# A helical minibinder against ferredoxin:thioredoxin reductase

The target was a ferredoxin:thioredoxin reductase from Myxococcota, possibly a single domain of the protein. Its binding site combined a lysine- and arginine-rich helical face with neighbouring loops bearing hydrophobic side chains. A 78-residue minibinder met this site with two helices.

Target sequence: MYFELGTPGGATLEIVGDEADETDEASEERGKRREKALGRVRKFVETYVAKGKYGLYPEAEVVENVIQGLTDNLVEHGRMYCPCAPVEESKTKGSAMVCPCVPHHADIARQGYCDCALFASRDFVAQEALKKRR

Starting binder sequence: DEDDDEDDEEFYEDLLLQIKDNYEAYAKNEEGLEAALDFLDALKDLVKDGNDELAAKIDEFEKTVREKLKEFKKEKEQ

Modelled complex:
């Protein structure tokens, strides 16, 4: 598993053969599909937060990682399966861990944030902000 | 670019099917049903002005979820 394209100018020279088997148009289309999926995930998350019940987990890196995982699952499996659980388990009958996951209200009530660390109670966010003030 | 906006309607329809397909998991208890209601409420905002047919389907399913939630509340107050 790799992170793909190195630097913009440096990565173009050696791997042309594999990309030549795949048309430039097909490669760009796949990238556009992932960008659209990412926008859909972000829009859903923004819409849910806008309802005002919960905020985002107060560590932006964690939130971004969850959003990328949801996007990967959306592209690969057609649904926003929670990235903190195996997709095969999420597809199993009676085990539906799609975003927002079934226990997230209970998890937030219990610990202040859902298990995937995407959503958090407003009290939890405020408490974390106070910790950073000292 | 406008062609991509029609794909959003398919995505929203799939989100509704996602809840329906997983209804048994949501309907195990009050907390699960409340999660489903919050999901449906967010989905309604995503769909608004874009697809009246889908909005009506969301409202129909929301009623089903609310009726089930009333059953749990009734049992719990006993």
């Amino acid at each position: 598993m790799y992170f793909e394209l190195g630097t913009p100018g440096g990565a173009t020279l050696e791997i042309v053969g594999d990309e030549a088997d795949e048309t430039d148009e097909a490669s760009e289309e796949r990238g556009k599909r992932r960008e659209k999926a990412l926008g859909r995930v972000r829009k859903f998350v923004e819409t849910y937060v806008a309802k005002g019940k919960y905020g985002l987990y107060p560590e932006a890196e964690v939130v971004e990682n969850v959003i990328q995982g949801l996007t990967d699952n959306l592209v690969e499996h057609g649904r926003m399966y929670c990235p903190c659980a195996p997709v095969e388990e999420s597809k199993t009958k009676g085990s539906a861990m799609v975003c927002p996951c079934v226990p997230h209200h209970a998890d937030i009530a219990r610990q202040g944030y859902c298990d995937c660390a995407l959503f958090a109670s407003r009290d939890f966010v405020a408490q974390e902000a106070l910790k950073k003030r000292r | 670019d406008e062609d991509d906006d029609e794909d959003d309607e398919e995505f929203y329809e799939d989100l509704l099917l996602q809840i329906k397909d997983n209804y048994e998991a949501y309907a195990k208890n009050e907390e699960g049903l409340e999660a489903a209601l919050d999901f449906l409420d967010a989905l309604k905002d995503l769909v608004k002005d874009g697809n009246d047919e889908l909005a009506a389907k969301i409202d129909e399913f929301e009623k089903t979820v609310r009726e089930k939630l009333k059953e749990f509340k009734k049992e719990k107050e006993q």

All structures and binding changes here were computed by a model, not observed. Every swap was in the binder, and each round started from the best design so far.

## The target's helical face and the binder loop

Round 1 combined p.Asp7Glu and p.Phe39Met. In binder helix 1, Asp7 had only grazed target Lys36 and Arg40; in helix 2, Phe39 had rested on target Phe44 and Pro100. The mutant showed enhanced predicted binding and became the best design so far. Glu7 formed a salt bridge with Arg40, while Met39 lay against target Tyr48, Pro100 and His104. Glutamate's longer reach and methionine's flexibility may both have helped, but neither was tested alone.

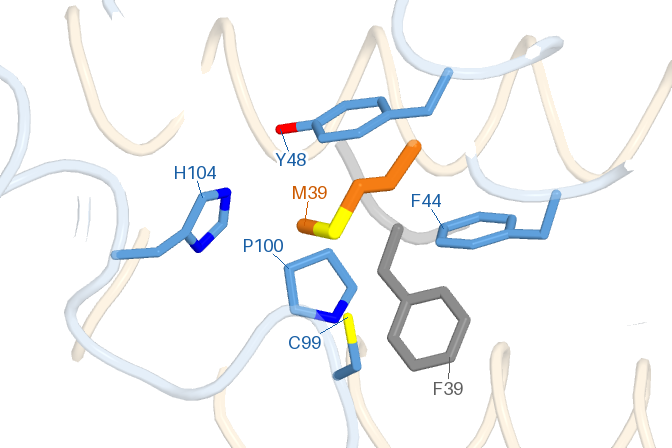
The p.Phe39Met swap, with the old side chain in gray, the new one in orange, and target Phe44, Tyr48, Pro100 and His104 in blue. The close-ups each come from a single predicted structure, whose polar contacts are dashed; a bond that most other predictions lack is treated as absent in the text.

Round 2 tried p.Leu46Gln in helix 2, where leucine had covered target Lys43, Phe44 and Thr47. According to the model, this likely diminished binding, and it was dropped. Glutamine hydrogen-bonded to the Lys43 backbone and still touched Phe44, but lost Thr47. The new bond probably did not repay the cost of putting a polar amide on a largely nonpolar patch.

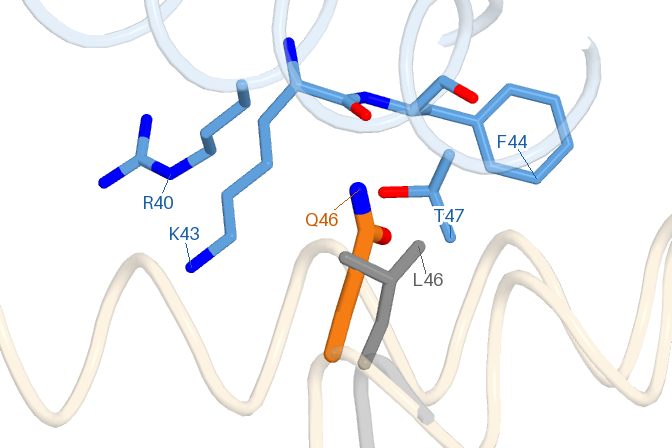
The p.Leu46Gln swap beside target Lys43, Phe44 and Thr47.

Round 3 made p.Asp49Glu at a binder loop position with no lasting target contact. Introducing it left predicted affinity about the same, so Asp49 stayed. Glutamate found no steady partner either, and the charge was unchanged.

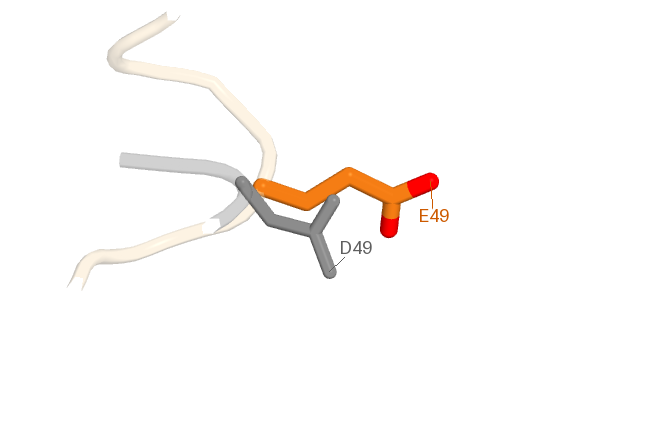
The p.Asp49Glu swap, with no target residue near enough to draw.

## Around target Phe44, Lys51 and Val98

Round 4 tested p.Leu15Phe in helix 1, where leucine had leaned on target Phe44. The modelled interface was worse than that of the best design so far, and the swap was discarded. The ring reached target Met80 and Pro100 as well as Phe44, but binder Phe11 lost Phe44 and binder Tyr26 lost target His104. Its bulk may have disturbed the neighbouring fit.

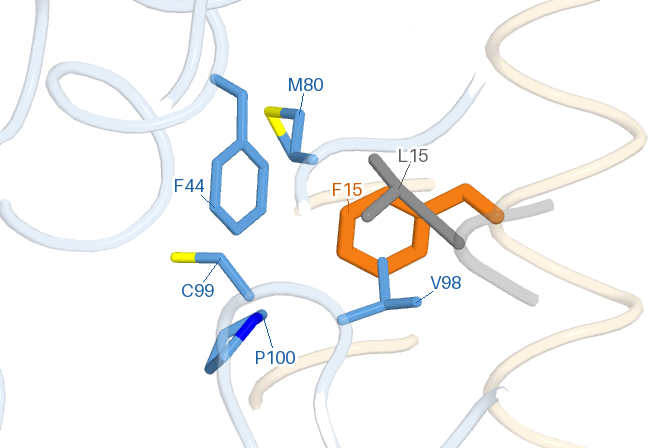
The p.Leu15Phe swap among target Phe44, Met80 and Pro100.

Round 5 paired p.Asp5Leu with p.Asp41Ala. Asp5 in helix 1 had no steady partner, while Asp41 in helix 2 had touched target Lys51. Computed binding was essentially unaltered, and neither swap was kept. Leu5 remained out of contact and Ala41 hardly reached Lys51, suggesting that neither aspartate contributed much in this design.

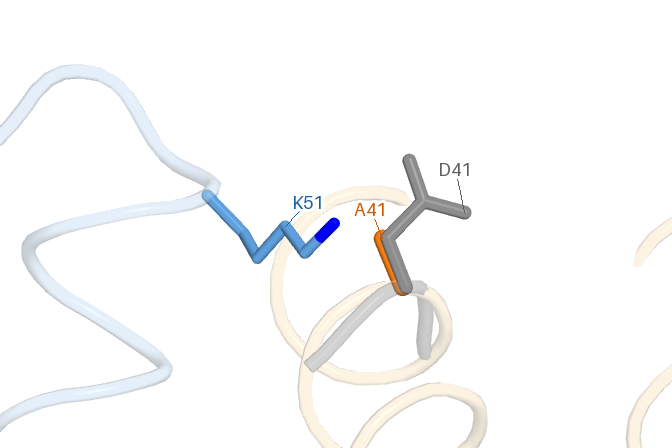
The p.Asp41Ala swap next to target Lys51.

Round 6 introduced p.Gln18Phe in helix 1. Glutamine had touched target Val98 and hydrogen-bonded to the backbone of Val98 and Pro100. Predicted binding of the mutant was diminished, so Gln18 stayed. Phenylalanine lay against target Arg79 and Val98 without those bonds, the binder shifted, and its Asp21 lost target Ser95. The ring was probably too large to sit against this loop.

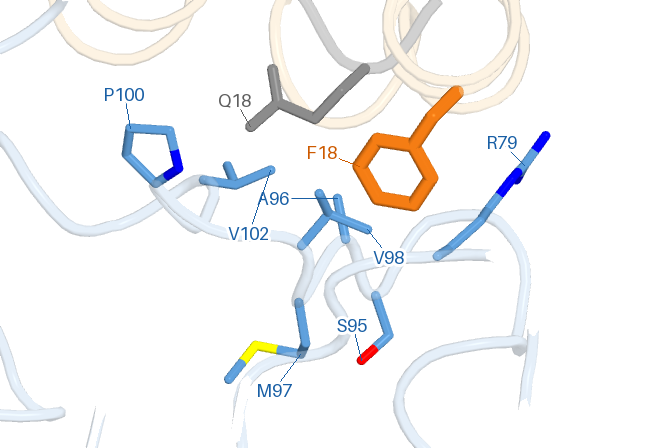
The p.Gln18Phe swap near target Arg79, Ser95, Val98 and Pro100.

Round 7 made p.Ala42Thr in helix 2, where alanine had nestled against target Thr47, Tyr48 and Lys51. From what the model said, binding likely weakened, and the swap was rejected. Threonine touched Phe44, Thr47 and Tyr48, but the binder moved and again lost the Asp21 bond to target Ser95. A branched side chain seemed to need more room than this spot offered.

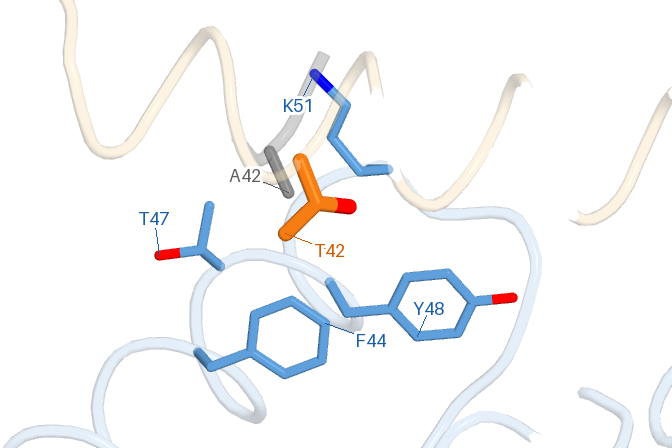
The p.Ala42Thr swap against target Phe44, Thr47, Tyr48 and Lys51.

## The Val102–His105 edge of the target

Round 8 brought together p.Asp5Ser, p.Glu7Lys and p.Tyr26Lys, all in helix 1. Asp5 had been free, Glu7 had paired with target Arg40, and Tyr26 had covered target Val102, His104 and His105. Introducing the three lowered predicted affinity, and none was retained. The binder shifted, with Ser5 still unengaged, Lys7 only brushing Arg40 and Lys26 scarcely touching target Lys93. Added positive charge near a basic surface and loss of the ring were both plausible causes.

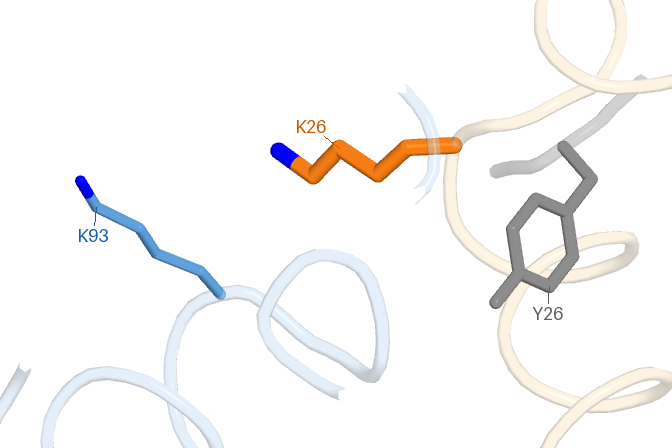
The p.Tyr26Lys swap near target Lys93, with the old binder laid onto the new pose.

Round 9 combined p.Tyr26Asp, p.Glu31Ile and p.Asp45Leu. Tyr26 had lain on the same patch as before. In helix 2, Glu31 had a salt bridge to target Lys53 and a hydrogen bond to target Tyr54, and Asp45 a salt bridge to target Lys51. The predicted interface was poorer, leaving the best design so far unchanged. Asp26 kept only Val102, Ile31 just skimmed Tyr54 and His105, and Leu45 rested on Thr47 and Lys51. The lost ring or the lost charge pairs could have been responsible.

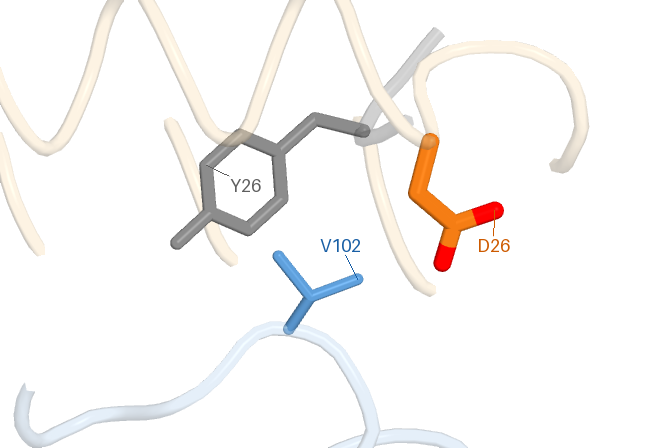
The p.Tyr26Asp swap beside target Val102, with the old binder laid onto the new pose.

Round 10 tried p.Gln18Val, p.Glu31Leu and p.Ala35Thr. Gln18 had bonded to the target backbone at Val98 and Pro100, Glu31 had held target Lys53 and Tyr54, and Ala35 in helix 2 had touched Lys53. The computation gave tighter binding, and all three were carried forward. Val18 settled on target Ser95 and Val98, Leu31 and Thr35 met target His105, and Thr35 hydrogen-bonded to Lys53. Binder Asp38 took over the Lys53 salt bridge. Closer packing with Lys53 still paired may explain the gain, though no single swap could be credited.

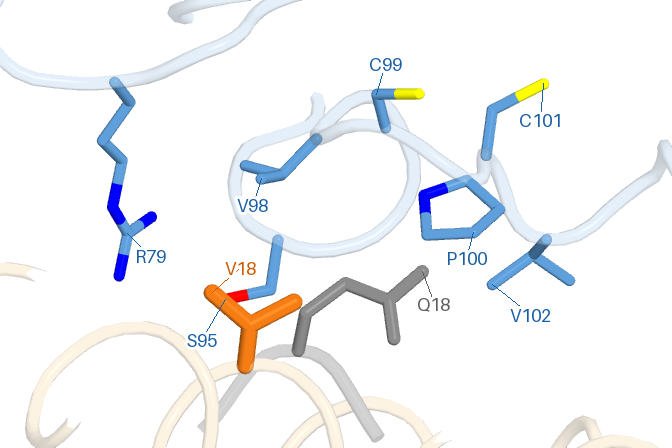
The p.Gln18Val swap beside target Ser95, Val98 and Pro100.

## Along both binder helices

Round 11 grouped p.Phe11Tyr, p.Val18Ile and p.Asp38Asn. Phe11 in helix 1 had sat on target Arg40, Leu74 and Met80, and Val18 on Ser95 and Val98. Asp38 in helix 2 had touched target Gly52 and held Lys53 by both charge and backbone. The mutant's predicted binding was greatly diminished, and it was set aside. Tyr11 kept the same partners and Ile18 added target Arg79, but Asn38 lost its hold, and the bond from binder Thr35 to Lys53 vanished too. Losing that network was a likely cause, although a hydroxyl near Leu74 and Met80 or extra bulk at position 18 could also have hurt.

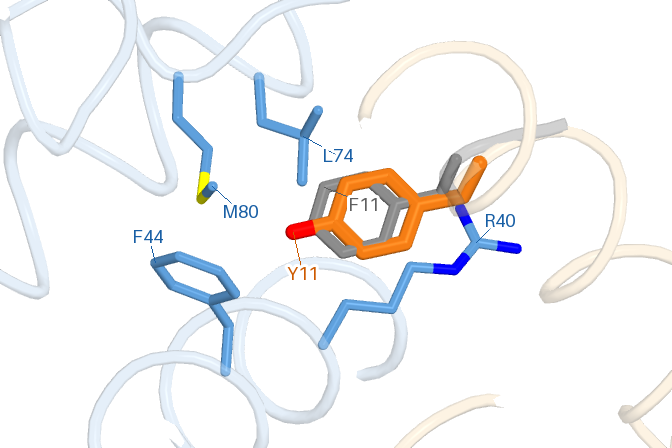
The p.Phe11Tyr swap among target Arg40, Phe44, Leu74 and Met80.

Round 12 applied p.Asp4Asn, p.Val18Leu and p.Ala42Val. Asp4 in helix 1 had formed a salt bridge with target Lys36, Val18 had touched Ser95 and Val98, and Ala42 had touched Thr47 and Tyr48. The model indicated likely weaker binding, so the set was dropped. Asn4 made only a hydrogen bond to Lys36, Leu18 traded Ser95 for Arg79, and Val42 added Phe44. The binder shifted, losing hydrogen bonds to target Ser95 and Ala96. This echoed the single swaps at positions 18 and 42, suggesting crowding at either or both.

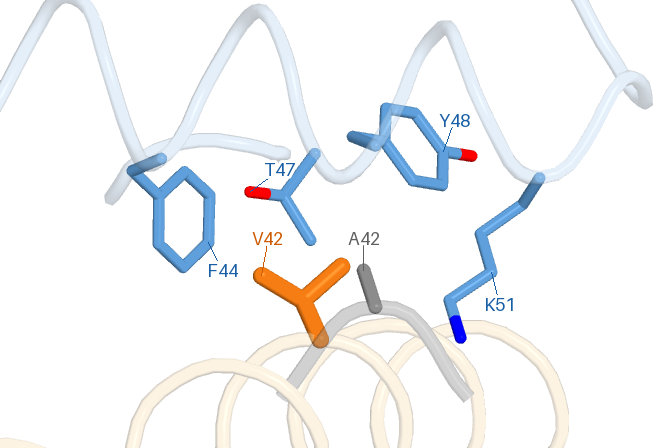
The p.Ala42Val swap against target Phe44, Thr47, Tyr48 and Lys51.

Round 13 paired p.Tyr26Phe with p.Leu46Ile. Tyr26 had rested on target Val102 and His105, and Leu46 on target Lys43, Phe44 and Thr47. Introducing both kept predicted affinity roughly level, and they were not adopted. Each new residue preserved its predecessor's partners, so the tyrosine hydroxyl and the exact branching at position 46 appeared to matter little.

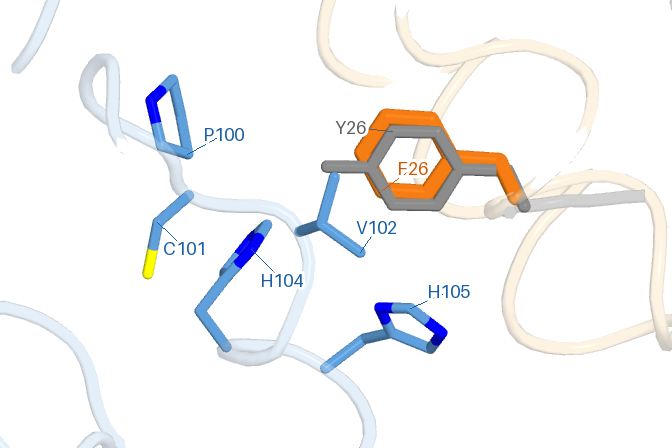
The p.Tyr26Phe swap over target Val102, His104 and His105.

Round 14 combined p.Tyr26Lys and p.Leu31Met. Both old residues had touched target His105, and Tyr26 also Val102. The modelled interface was far worse than that of the best design so far, which stood. Lys26 barely reached Val102, Met31 had no steady contact, and binder Thr35 lost its bond to target Lys53. Uncovering His105 from two sides at once probably loosened this end of the interface.

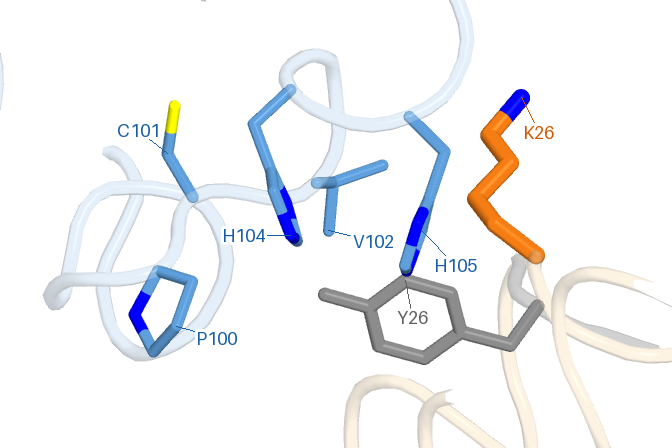
The p.Tyr26Lys swap near target Val102, His104 and His105.

## The centre and flanks of the site

Round 15 tested p.Ile19Phe in helix 1, where isoleucine had made no lasting target contact. Computed binding was tighter, and this became the best design so far. Phe19 reached target Phe44, while binder Leu15 gained target Met80 and binder Tyr26 regained His104. The ring apparently filled space that isoleucine could not span, with no contacts lost elsewhere.

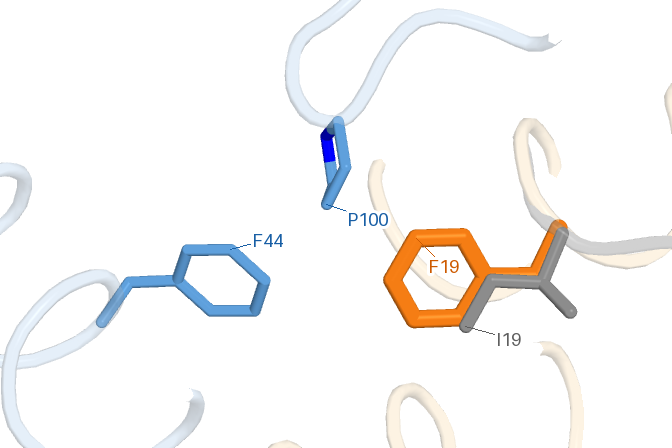
The p.Ile19Phe swap near target Phe44 and Pro100.

Round 16 tried p.Asp4Tyr, p.Phe11Val and p.Leu31Phe. Asp4 had paired with target Lys36, Phe11 had covered target Arg40, Leu74 and Met80, and Leu31 had touched target His105. The mutant showed sharply diminished predicted binding and was discarded. Tyr4 had no steady partner and Val11 kept only Leu74, whereas Phe31 spread across target Lys53, His105 and Ala109. Binder Asp5 picked up salt bridges to Lys36 and Arg40, which made the shrunken side chain at position 11 the stronger suspect, though it was not isolated.

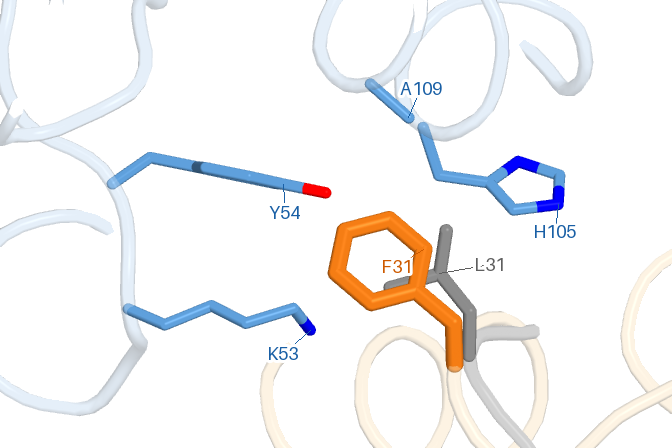
The p.Leu31Phe swap among target Lys53, Tyr54, His105 and Ala109.

Round 17 combined p.Tyr26Met, p.Thr35Pro and p.Asp41Ala. Tyr26 had covered target Val102, His104 and His105, Thr35 had bonded to Lys53 and touched His105, and Asp41 had paired with Lys51. By the model's account, binding likely fell, and none was kept. Met26 lost His104, Ala41 hardly met Lys51, and Pro35 touched target Tyr54 and His105 without bonding to Lys53. Binder Asp38 also lost its Lys53 salt bridge. Since p.Asp41Ala had been tolerated earlier, the missing ring or a helix-straining proline seemed likelier causes.

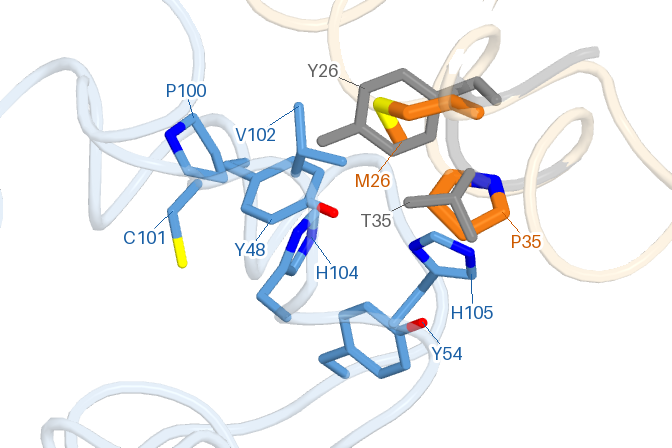
The p.Thr35Pro and p.Tyr26Met swaps around target Tyr54, Val102, His104 and His105.

## The resulting complex

The best design overall came from round 15 and carried p.Asp7Glu, p.Gln18Val, p.Ile19Phe, p.Glu31Leu, p.Ala35Thr and p.Phe39Met. It was predicted to bind far better than the starting design, with a confidently modelled interface.

Final binder sequence: DEDDDEEDEEFYEDLLLVFKDNYEAYAKNELGLETALDMLDALKDLVKDGNDELAAKIDEFEKTVREKLKEFKKEKEQ

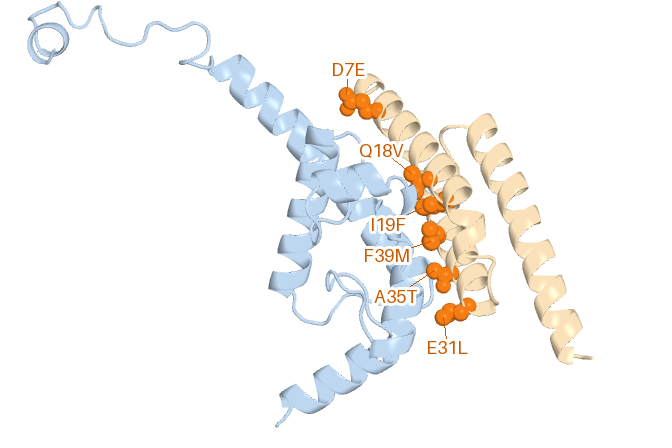
The whole final complex, with the target in pale blue, the binder in pale orange and the side chains that differ from the start as orange spheres.

## What the target wants from a binder

The predictions favored a hydrophobic centre with carefully sized side chains. Binder Leu15, Phe19 and Leu46 met target Phe44, Phe11 covered target Leu74 and Met80, and Met39 lay on target Tyr48 and Pro100. Position 42 did best as alanine and position 18 as valine. An aromatic ring at position 26, supported by Leu31, suited the target's Val102–His105 edge.

Around that centre, the model favored acids facing the target's basic residues: Asp4 at Lys36, Glu7 and Asp8 at Arg40, Asp14 at Arg79, and Asp38, assisted by Thr35, at Lys53. Binder Asp21 and Asn22 added hydrogen bonds at target Ser95 and Ala96. Swaps at positions 5, 41 and 49 could be made with little predicted effect.

Single swaps argued against phenylalanine at positions 15 or 18, threonine at 42 and glutamine at 46. Less certainly, because they came with other changes, the predictions also disfavored replacing Phe11, removing the ring at 26, putting lysine opposite target Arg40, and breaking the hold of Thr35 and Asp38 on target Lys53.